Scientist: The target is UDP-N-acetylglucosamine transferase subunit ALG13, from Alphaproteobacteria: MIFVTVGSMMAFDRLILSMDKWALAHADGEVLAQIGGGAYRPSHMRWTRMLSPSKFQEAVSNAAVLVAHAGMGSYFVAAKMRKPIVMLPRLAMNREHTTDHQLHTIKWLRDKPGVYAAMSDDELDSAIEKAMAGGHVADADFANFAPEPFLMRVRQFLVN

The starting design is an 87-residue minibinder: RRRRFGPAGRRRQRRRQRRLARDLRPFFRKEYELGAIFELVLKAFDRLFDALEDGNDEDAADIGADLSEVSDTVAEAVRLILEVADA

Modelled complex:
Amino acid sequence: MIFVTVGSMMAFDRLILSMDKWALAHADGEVLAQIGGGAYRPSHMRWTRMLSPSKFQEAVSNAAVLVAHAGMGSYFVAAKMRKPIVMLPRLAMNREHTTDHQLHTIKWLRDKPGVYAAMSDDELDSAIEKAMAGGHVADADFANFAPEPFLMRVRQFLVN
Amino acid sequence: RRRRFGPAGRRRQRRRQRRLARDLRPFFRKEYELGAIFELVLKAFDRLFDALEDGNDEDAADIGADLSEVSDTVAEAVRLILEVADA
């Protein structure tokens, strides 16, 4: 099964349309998509706008491959759940994001084990194929980042 | 927390913001061994501080939103940093 997520309620219709086309072309492939506030409604895959935290964790756990926007939260989930992840960045020129921050994120991530970058929607098929055959995101330390000394330094500087 | 101070108050806050960026940036690179995930979070904080120093509020907001999805601790740090920026 493939789990597709746009992260939040922010629309990402380009990703959802591309994955609906993929699902049409791969009849034995199961796809569930969390589409957020998008206007496009899939015809060839299951979809929902939102998932509770427990349902989201269940969808990730059942997935063989994650397909996501290029958000750090999605990468963190893939690392935690040891899943391969395909990432497509939101682009400001498509009005998918205010800035091109996700291009900077995917630039860092695309050399990491288990990340399969699609820089455009026409690369999604190849990226998914590689993710199906490839390794997962490497196991990493999941301790809270920004250790207490860092957070206390920030608090002392800003508010005390 | 909203600040409704005159120009002098806003200039003082911008100076504090710049000092925070300079003081915190090297802290993580020198004090902690970090895995790949934490290296990526550090790079995002570095870019957040650059955006704040440059007055690029749109980049700061987008980077901050992305960081806030990583963990509750990271989200709290972002919230505190951005409160200084929201004059």

Where do they meet?

Colleague: The binder's second and third helices cover target M72 and its neighbours, and reach a polar stretch from target H97 to H104. Its first and fourth helices flank the target helix bearing F150, V154 and F157, while a binder loop lies near target F142 and F145. All the structures and effects on binding here are computed predictions, not measurements.

Scientist: Is R47F/D66T predicted to weaken the interaction with the target?

Colleague: Yes, severely. R47 in binder helix 2 and D66 in helix 3 both hydrogen-bond to target H101, and D66 also bonds to the backbone of target M72. The mutant cannot be placed reliably. Losing those bonds is a plausible cause, though neither mutation can be blamed alone.

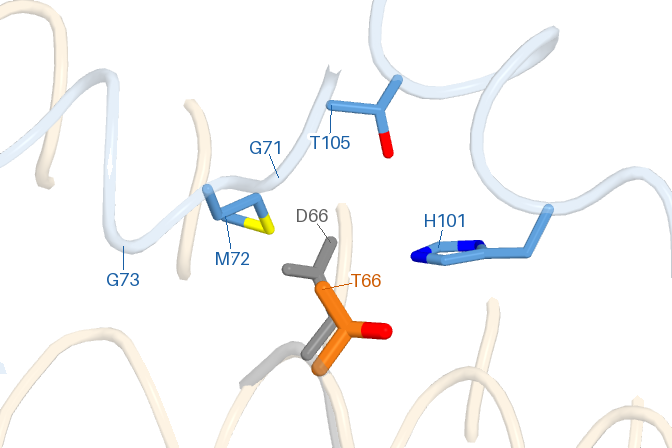
D66T overlaid on the earlier pose, with the old side chain gray, the new one orange and target residues, including M72 and H101, blue. The close-ups each come from a single predicted structure, whose polar contacts are dashed; some don't hold up in repeat predictions, and the text doesn't count them.

Scientist: If the binder carried F28V/A44T, would its predicted binding get stronger?

Colleague: Yes, it would, and this becomes the working design. Position 28 in helix 1 still touches target F150, and position 44 in helix 2 still touches target M72. Elsewhere, binder L24 reaches target V154, and binder T73 gains a hydrogen bond to target E148. The benefit may be indirect, and the two mutations share the credit.

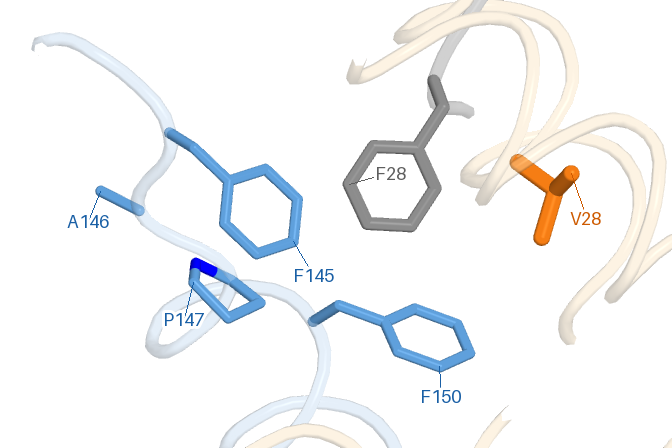
F28V beside target F145, P147 and F150.

Scientist: Is R47E likely to make the binder stickier?

Colleague: No, it is predicted to be less sticky. Glutamate still touches target H101, but gives up arginine's hydrogen bond to it and the contact with target H104, and the binder shifts. A shorter, oppositely charged side chain seems less able to span these histidines.

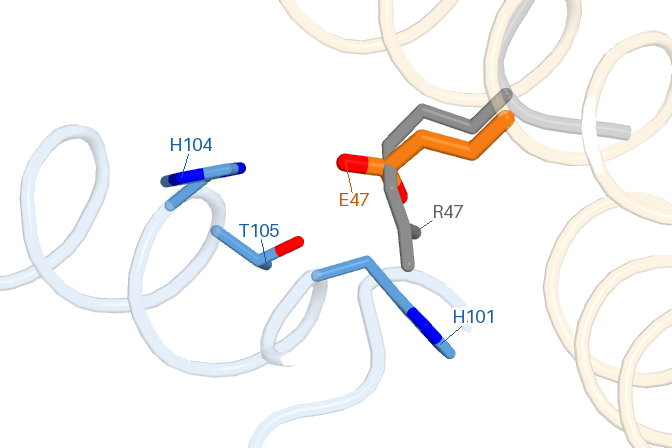
R47E near target H101 and H104, with the old binder overlaid on the new pose.

Scientist: Should I expect L40F/V41E to leave binding intact, or change it?

Colleague: Expect a large change for the worse. In helix 2, L40 nestles among target M72, Y75, W108 and L109, while V41 meets target M72, F76 and F145. No dependable complex emerges for the mutant. Extra bulk, a charge in greasy surroundings, or both could be responsible.

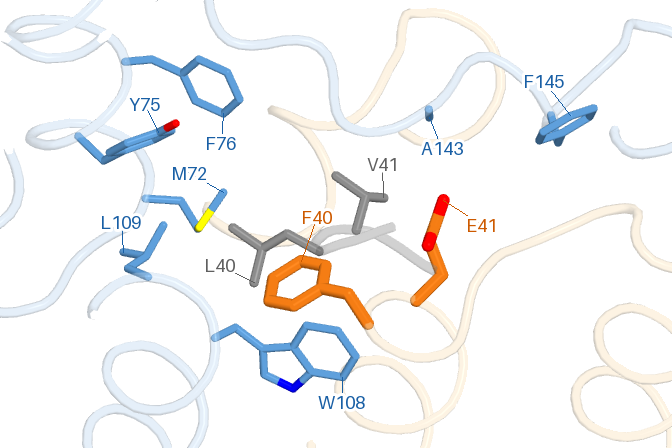
L40F/V41E among target M72, Y75, F76, W108 and F145.

Scientist: Does D62H weaken the modelled interaction?

Colleague: Yes, greatly. D62 in helix 3 hydrogen-bonds to target H97 and T99, including the backbone of T99. With histidine, the binder's placement becomes uncertain. A compact carboxylate can accept several hydrogen bonds at once, which the larger ring probably cannot reproduce against this loop.

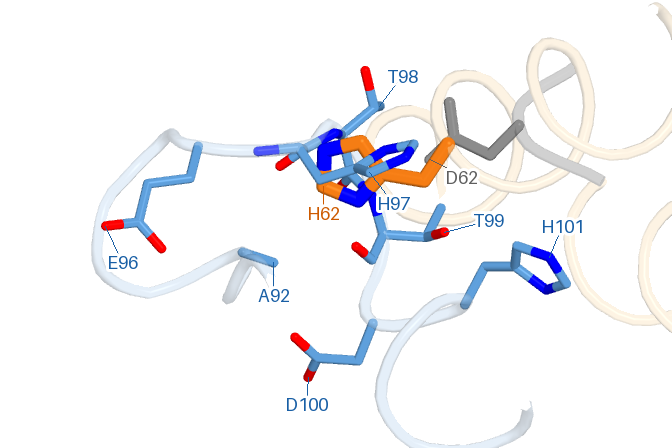
D62H overlaid on the earlier pose, beside target H97, T98 and T99.

Scientist: With A77L, would predicted binding get stronger?

Colleague: No, it would weaken instead. A77 in helix 4 sits against target F150 and L151. Leucine keeps only F150, the binder moves, and its loop residues I37 and F38 come away from target F145. That suggests there is little room for a bigger side chain.

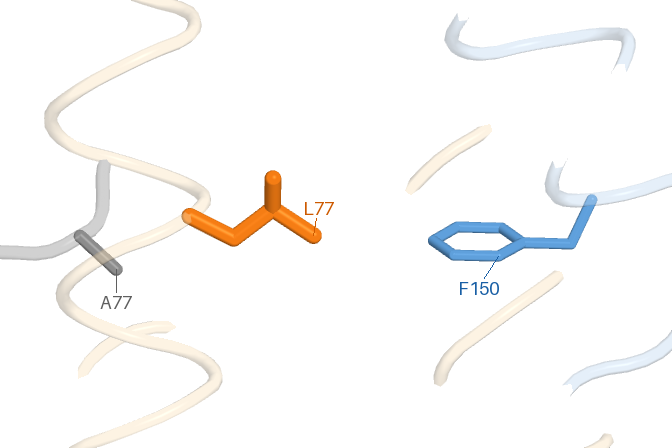
A77L next to target F150, with the old binder overlaid on the new pose.

Scientist: Is F38P likely to make the binder stickier?

Colleague: Yes, much stickier by prediction, so it joins the working design. In the binder's loop, phenylalanine touches target N144, F145 and A146, whereas proline lies against target D141, F142 and F145. Helix 1 contacts also rearrange, with binder L24 and F27 reaching target F157. Proline restricts the backbone and may hold the loop in a shape that suits this surface.

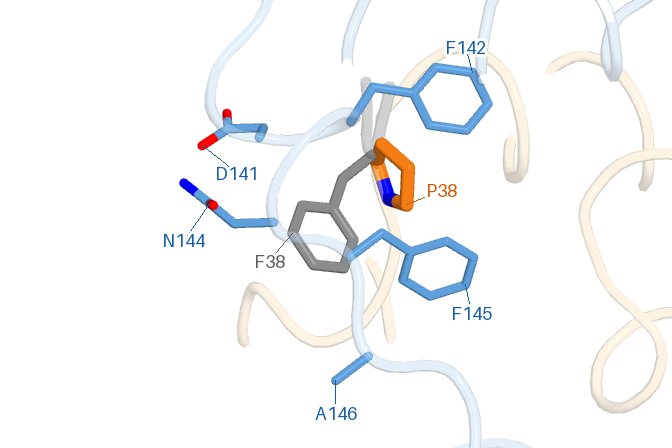
F38P alongside target D141, F142, N144, F145 and A146.

Scientist: Should I expect E31K to preserve binding, or alter it?

Colleague: Alter it, for the worse, in the prediction. E31 in helix 1 forms a salt bridge with target R153 and touches target F150. Lysine finds no lasting partner, presumably because its positive charge is unwelcome beside the arginine.

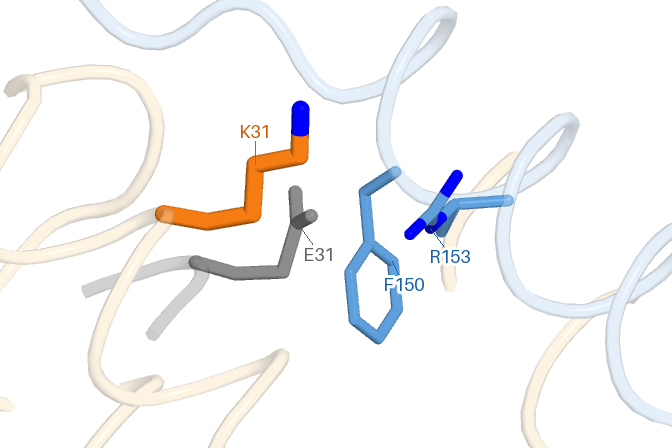
E31K near target F150 and R153.

Scientist: Does P38I/V70R weaken the computed interaction?

Colleague: Yes, sharply. The mutant gives up the loop proline and replaces V70 in helix 3, which is surrounded by target M72, F76, F142 and F145. It has no trustworthy bound arrangement. Burying arginine among those hydrophobic groups is probably costly, but that cannot be separated from losing the proline.

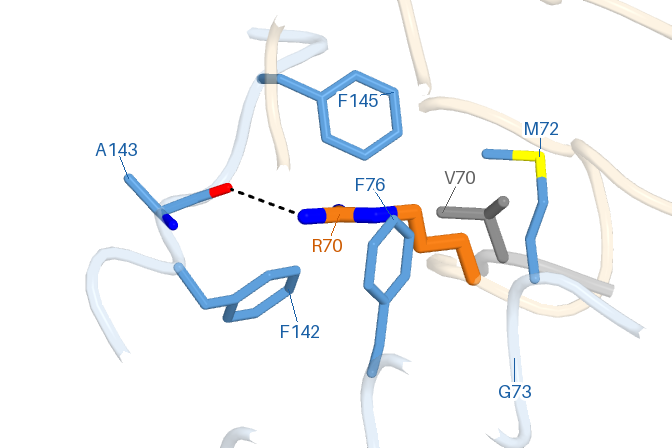
V70R among target M72, F76, F142 and F145.

Scientist: If the binder carried E76W, would its modelled binding strengthen?

Colleague: No, it would weaken a great deal. E76 in helix 4 touches target L151 and makes a salt bridge with target R155. Tryptophan retains the leucine contact but cannot pair with the charge, and its larger surface apparently does not compensate.

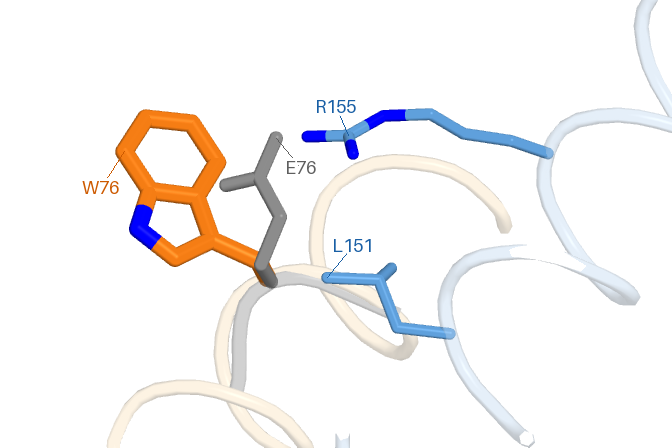
E76W beside target L151 and R155.

Scientist: Is D66I likely to give a stickier binder?

Colleague: No, the prediction is far less sticky. Isoleucine touches target M72 and F76, but loses aspartate's hydrogen bonds to target H101 and the M72 backbone. This position seems to need a hydrogen-bond acceptor with the right reach despite its greasy neighbours, which also fits the earlier mutant containing D66T.

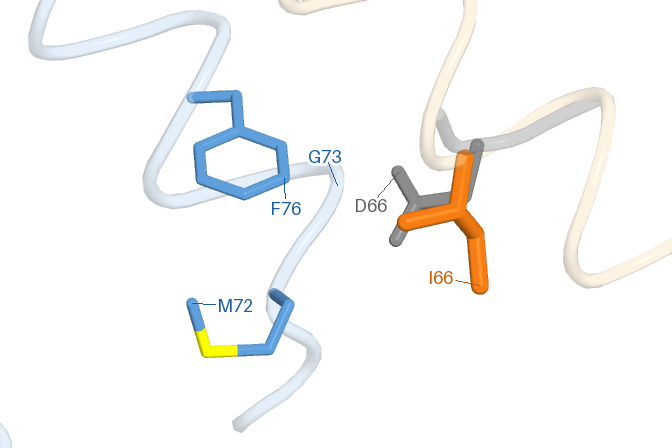
D66I near target M72, G73 and F76, with the old binder overlaid on the new pose.

Scientist: Should I expect T44M/T73W to leave binding intact?

Colleague: No, expect it to get much worse. Binder residue 44 still meets target M72, and residue 73 in helix 4 still meets target P147, E148 and L151. However, binder D62, V70 and V74 lose close contact with target T99, F145 and P147, respectively. The larger side chains may prop the surfaces apart, though their separate effects are unknown.

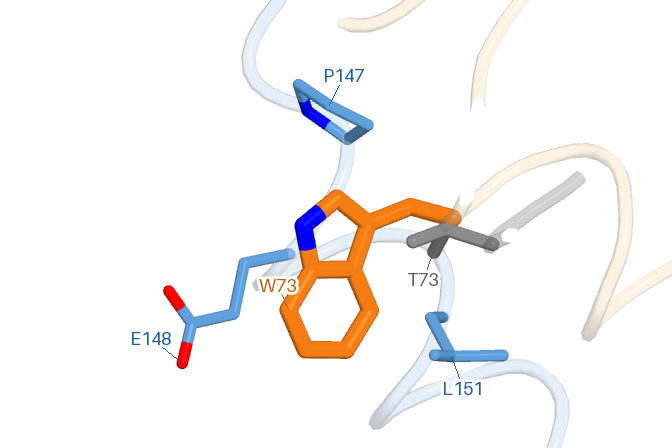
T73W against target P147, E148 and L151.

Scientist: Is R47H predicted to weaken the interaction?

Colleague: Yes, it is. Histidine stays against target H104 but loses target H101, and binder D62 also loses its hydrogen bonds to target T99. Together with R47E, this suggests that arginine's length and hydrogen bonding help hold the polar patch together.

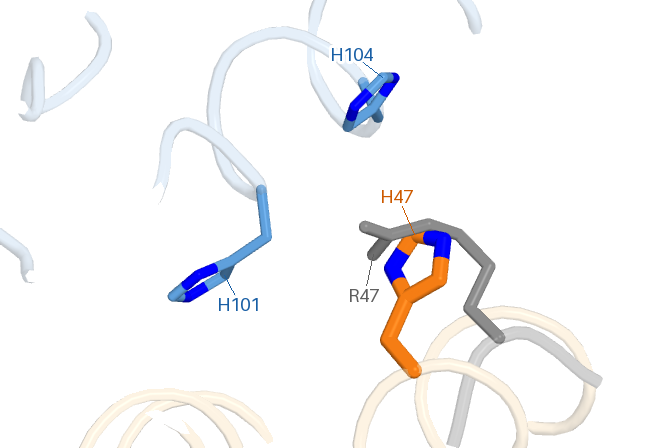
R47H beside target H101 and H104.

Scientist: Would V84L make the computed binding stronger?

Colleague: No, weaker. Near the end of helix 4, either side chain touches target L158, but with leucine, binder I81 parts from target V154. Even a conservative enlargement may disturb the fit one helical turn away.

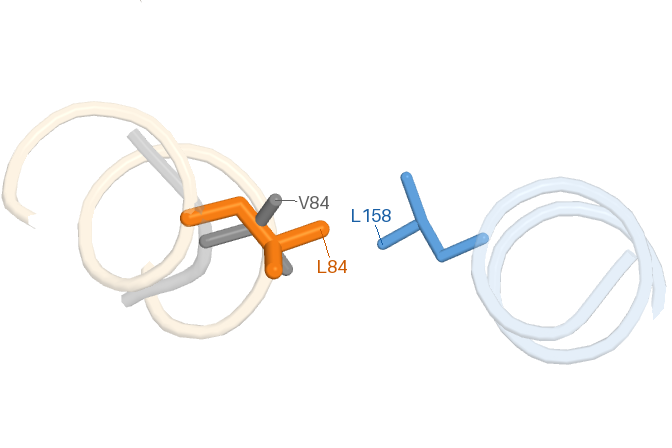
V84L next to target L158.

Scientist: Is L24V likely to make the binder stickier?

Colleague: No, predicted binding is about the same. Valine in helix 1 touches target F157 just as leucine does, so the position seems to tolerate a smaller hydrophobic residue. The working design keeps L24.

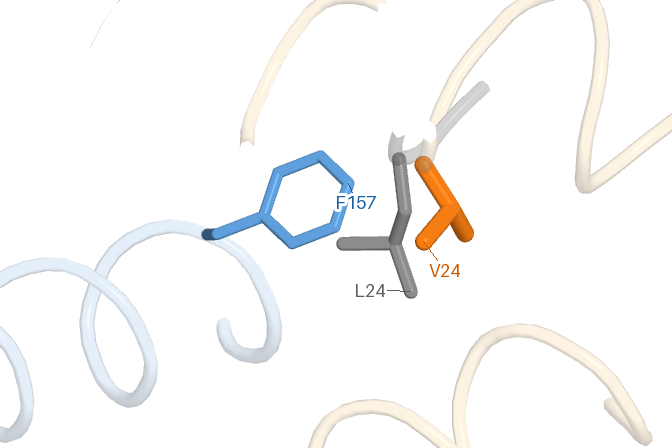
L24V next to target F157.

Scientist: Should I expect E58A to leave binding as it is, or change it?

Colleague: Expect a change for the better, and the working design takes it on. E58 in helix 3 rests against target T98, whereas alanine only grazes target T98 and T99. The contacts do not explain the gain. Removing a charge near binder D59 and D62 might help, as might alanine's preference for helices.

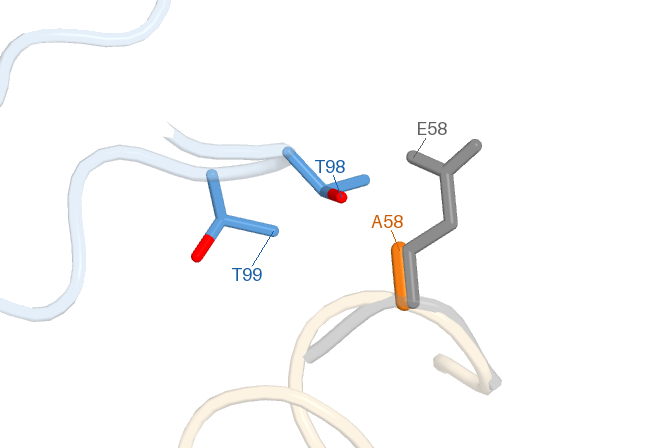
E58A near target T98 and T99.

Scientist: Does A77L weaken the predicted interaction in this working design?

Colleague: Yes, and here by a lot. A77 now touches target V154. Leucine reaches target F150 and L151 as well, but binder I81 loses its contact with V154. Crowding would fit both leucine mutants: touching more residues need not mean fitting better.

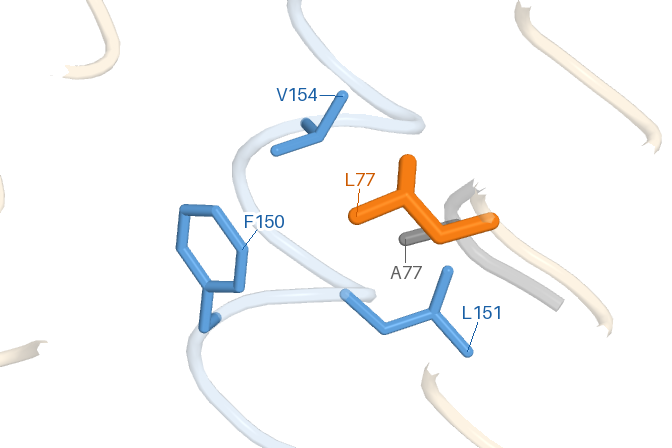
A77L among target F150, L151 and V154.

Scientist: If the binder carried F45D, would its predicted binding get stronger?

Colleague: No, it would be far weaker. F45 in helix 2 lies against target F150, and with aspartate the binder has no convincing position on the target. Swapping an aromatic ring for a charge probably spoils that hydrophobic contact and might unsettle the binder's own fold.

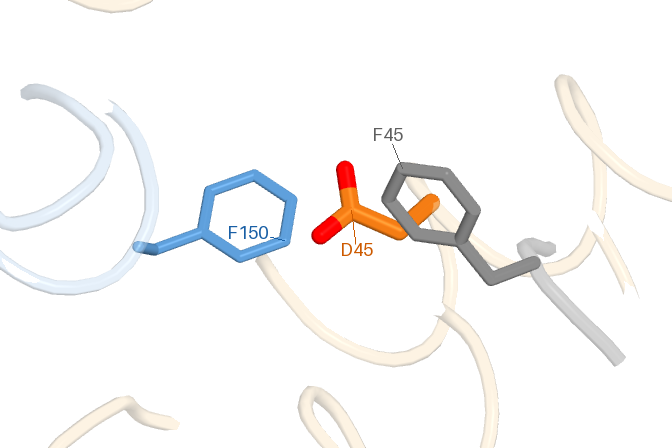
F45D beside target F150.

Scientist: Which design comes out best overall?

Colleague: The one carrying F28V/F38P/A44T/E58A, which has a confidently modelled interface and is predicted to bind far better than the start: RRRRFGPAGRRRQRRRQRRLARDLRPFVRKEYELGAIPELVLKTFDRLFDALEDGNDADAADIGADLSEVSDTVAEAVRLILEVADA

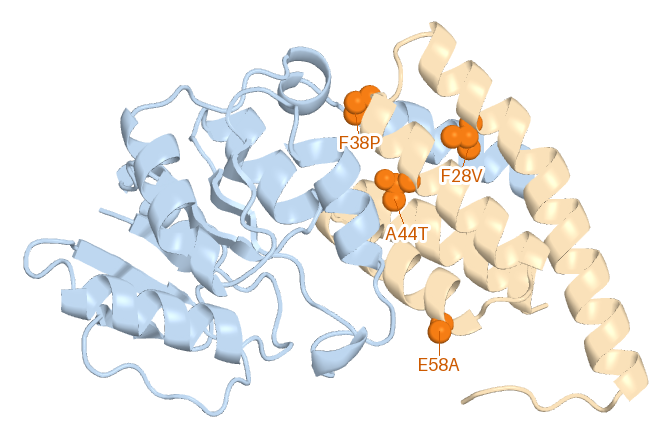
The whole final complex, with the target pale blue, the binder pale orange and side chains that differ from the start as orange spheres.

Scientist: So what does this target want from a binder?

Colleague: The predictions favor a hydrophobic centre, with binder L40, V41 and V70 against the target surface around M72 and F142, and binder F45 against target F150. Every mutant putting a charge there fares much worse, although only F45D is tested alone. They also favor proline at binder loop position 38, alanine over glutamate at 58, and V28 with T44 as a pair.

Around that centre, they favor specific polar partners: binder D62 for target H97 and T99, binder D66 for target H101 and the M72 backbone, and binder R47 for target H101 and H104. Glutamates at binder positions 31 and 76 answer target R153 and R155.

They argue against trading those hydrogen bonds and salt bridges for hydrophobic surface, or reversing the charges. They also favor keeping alanine at binder position 77 and valine at 84, where helix 4 appears to fit too closely to take extra bulk.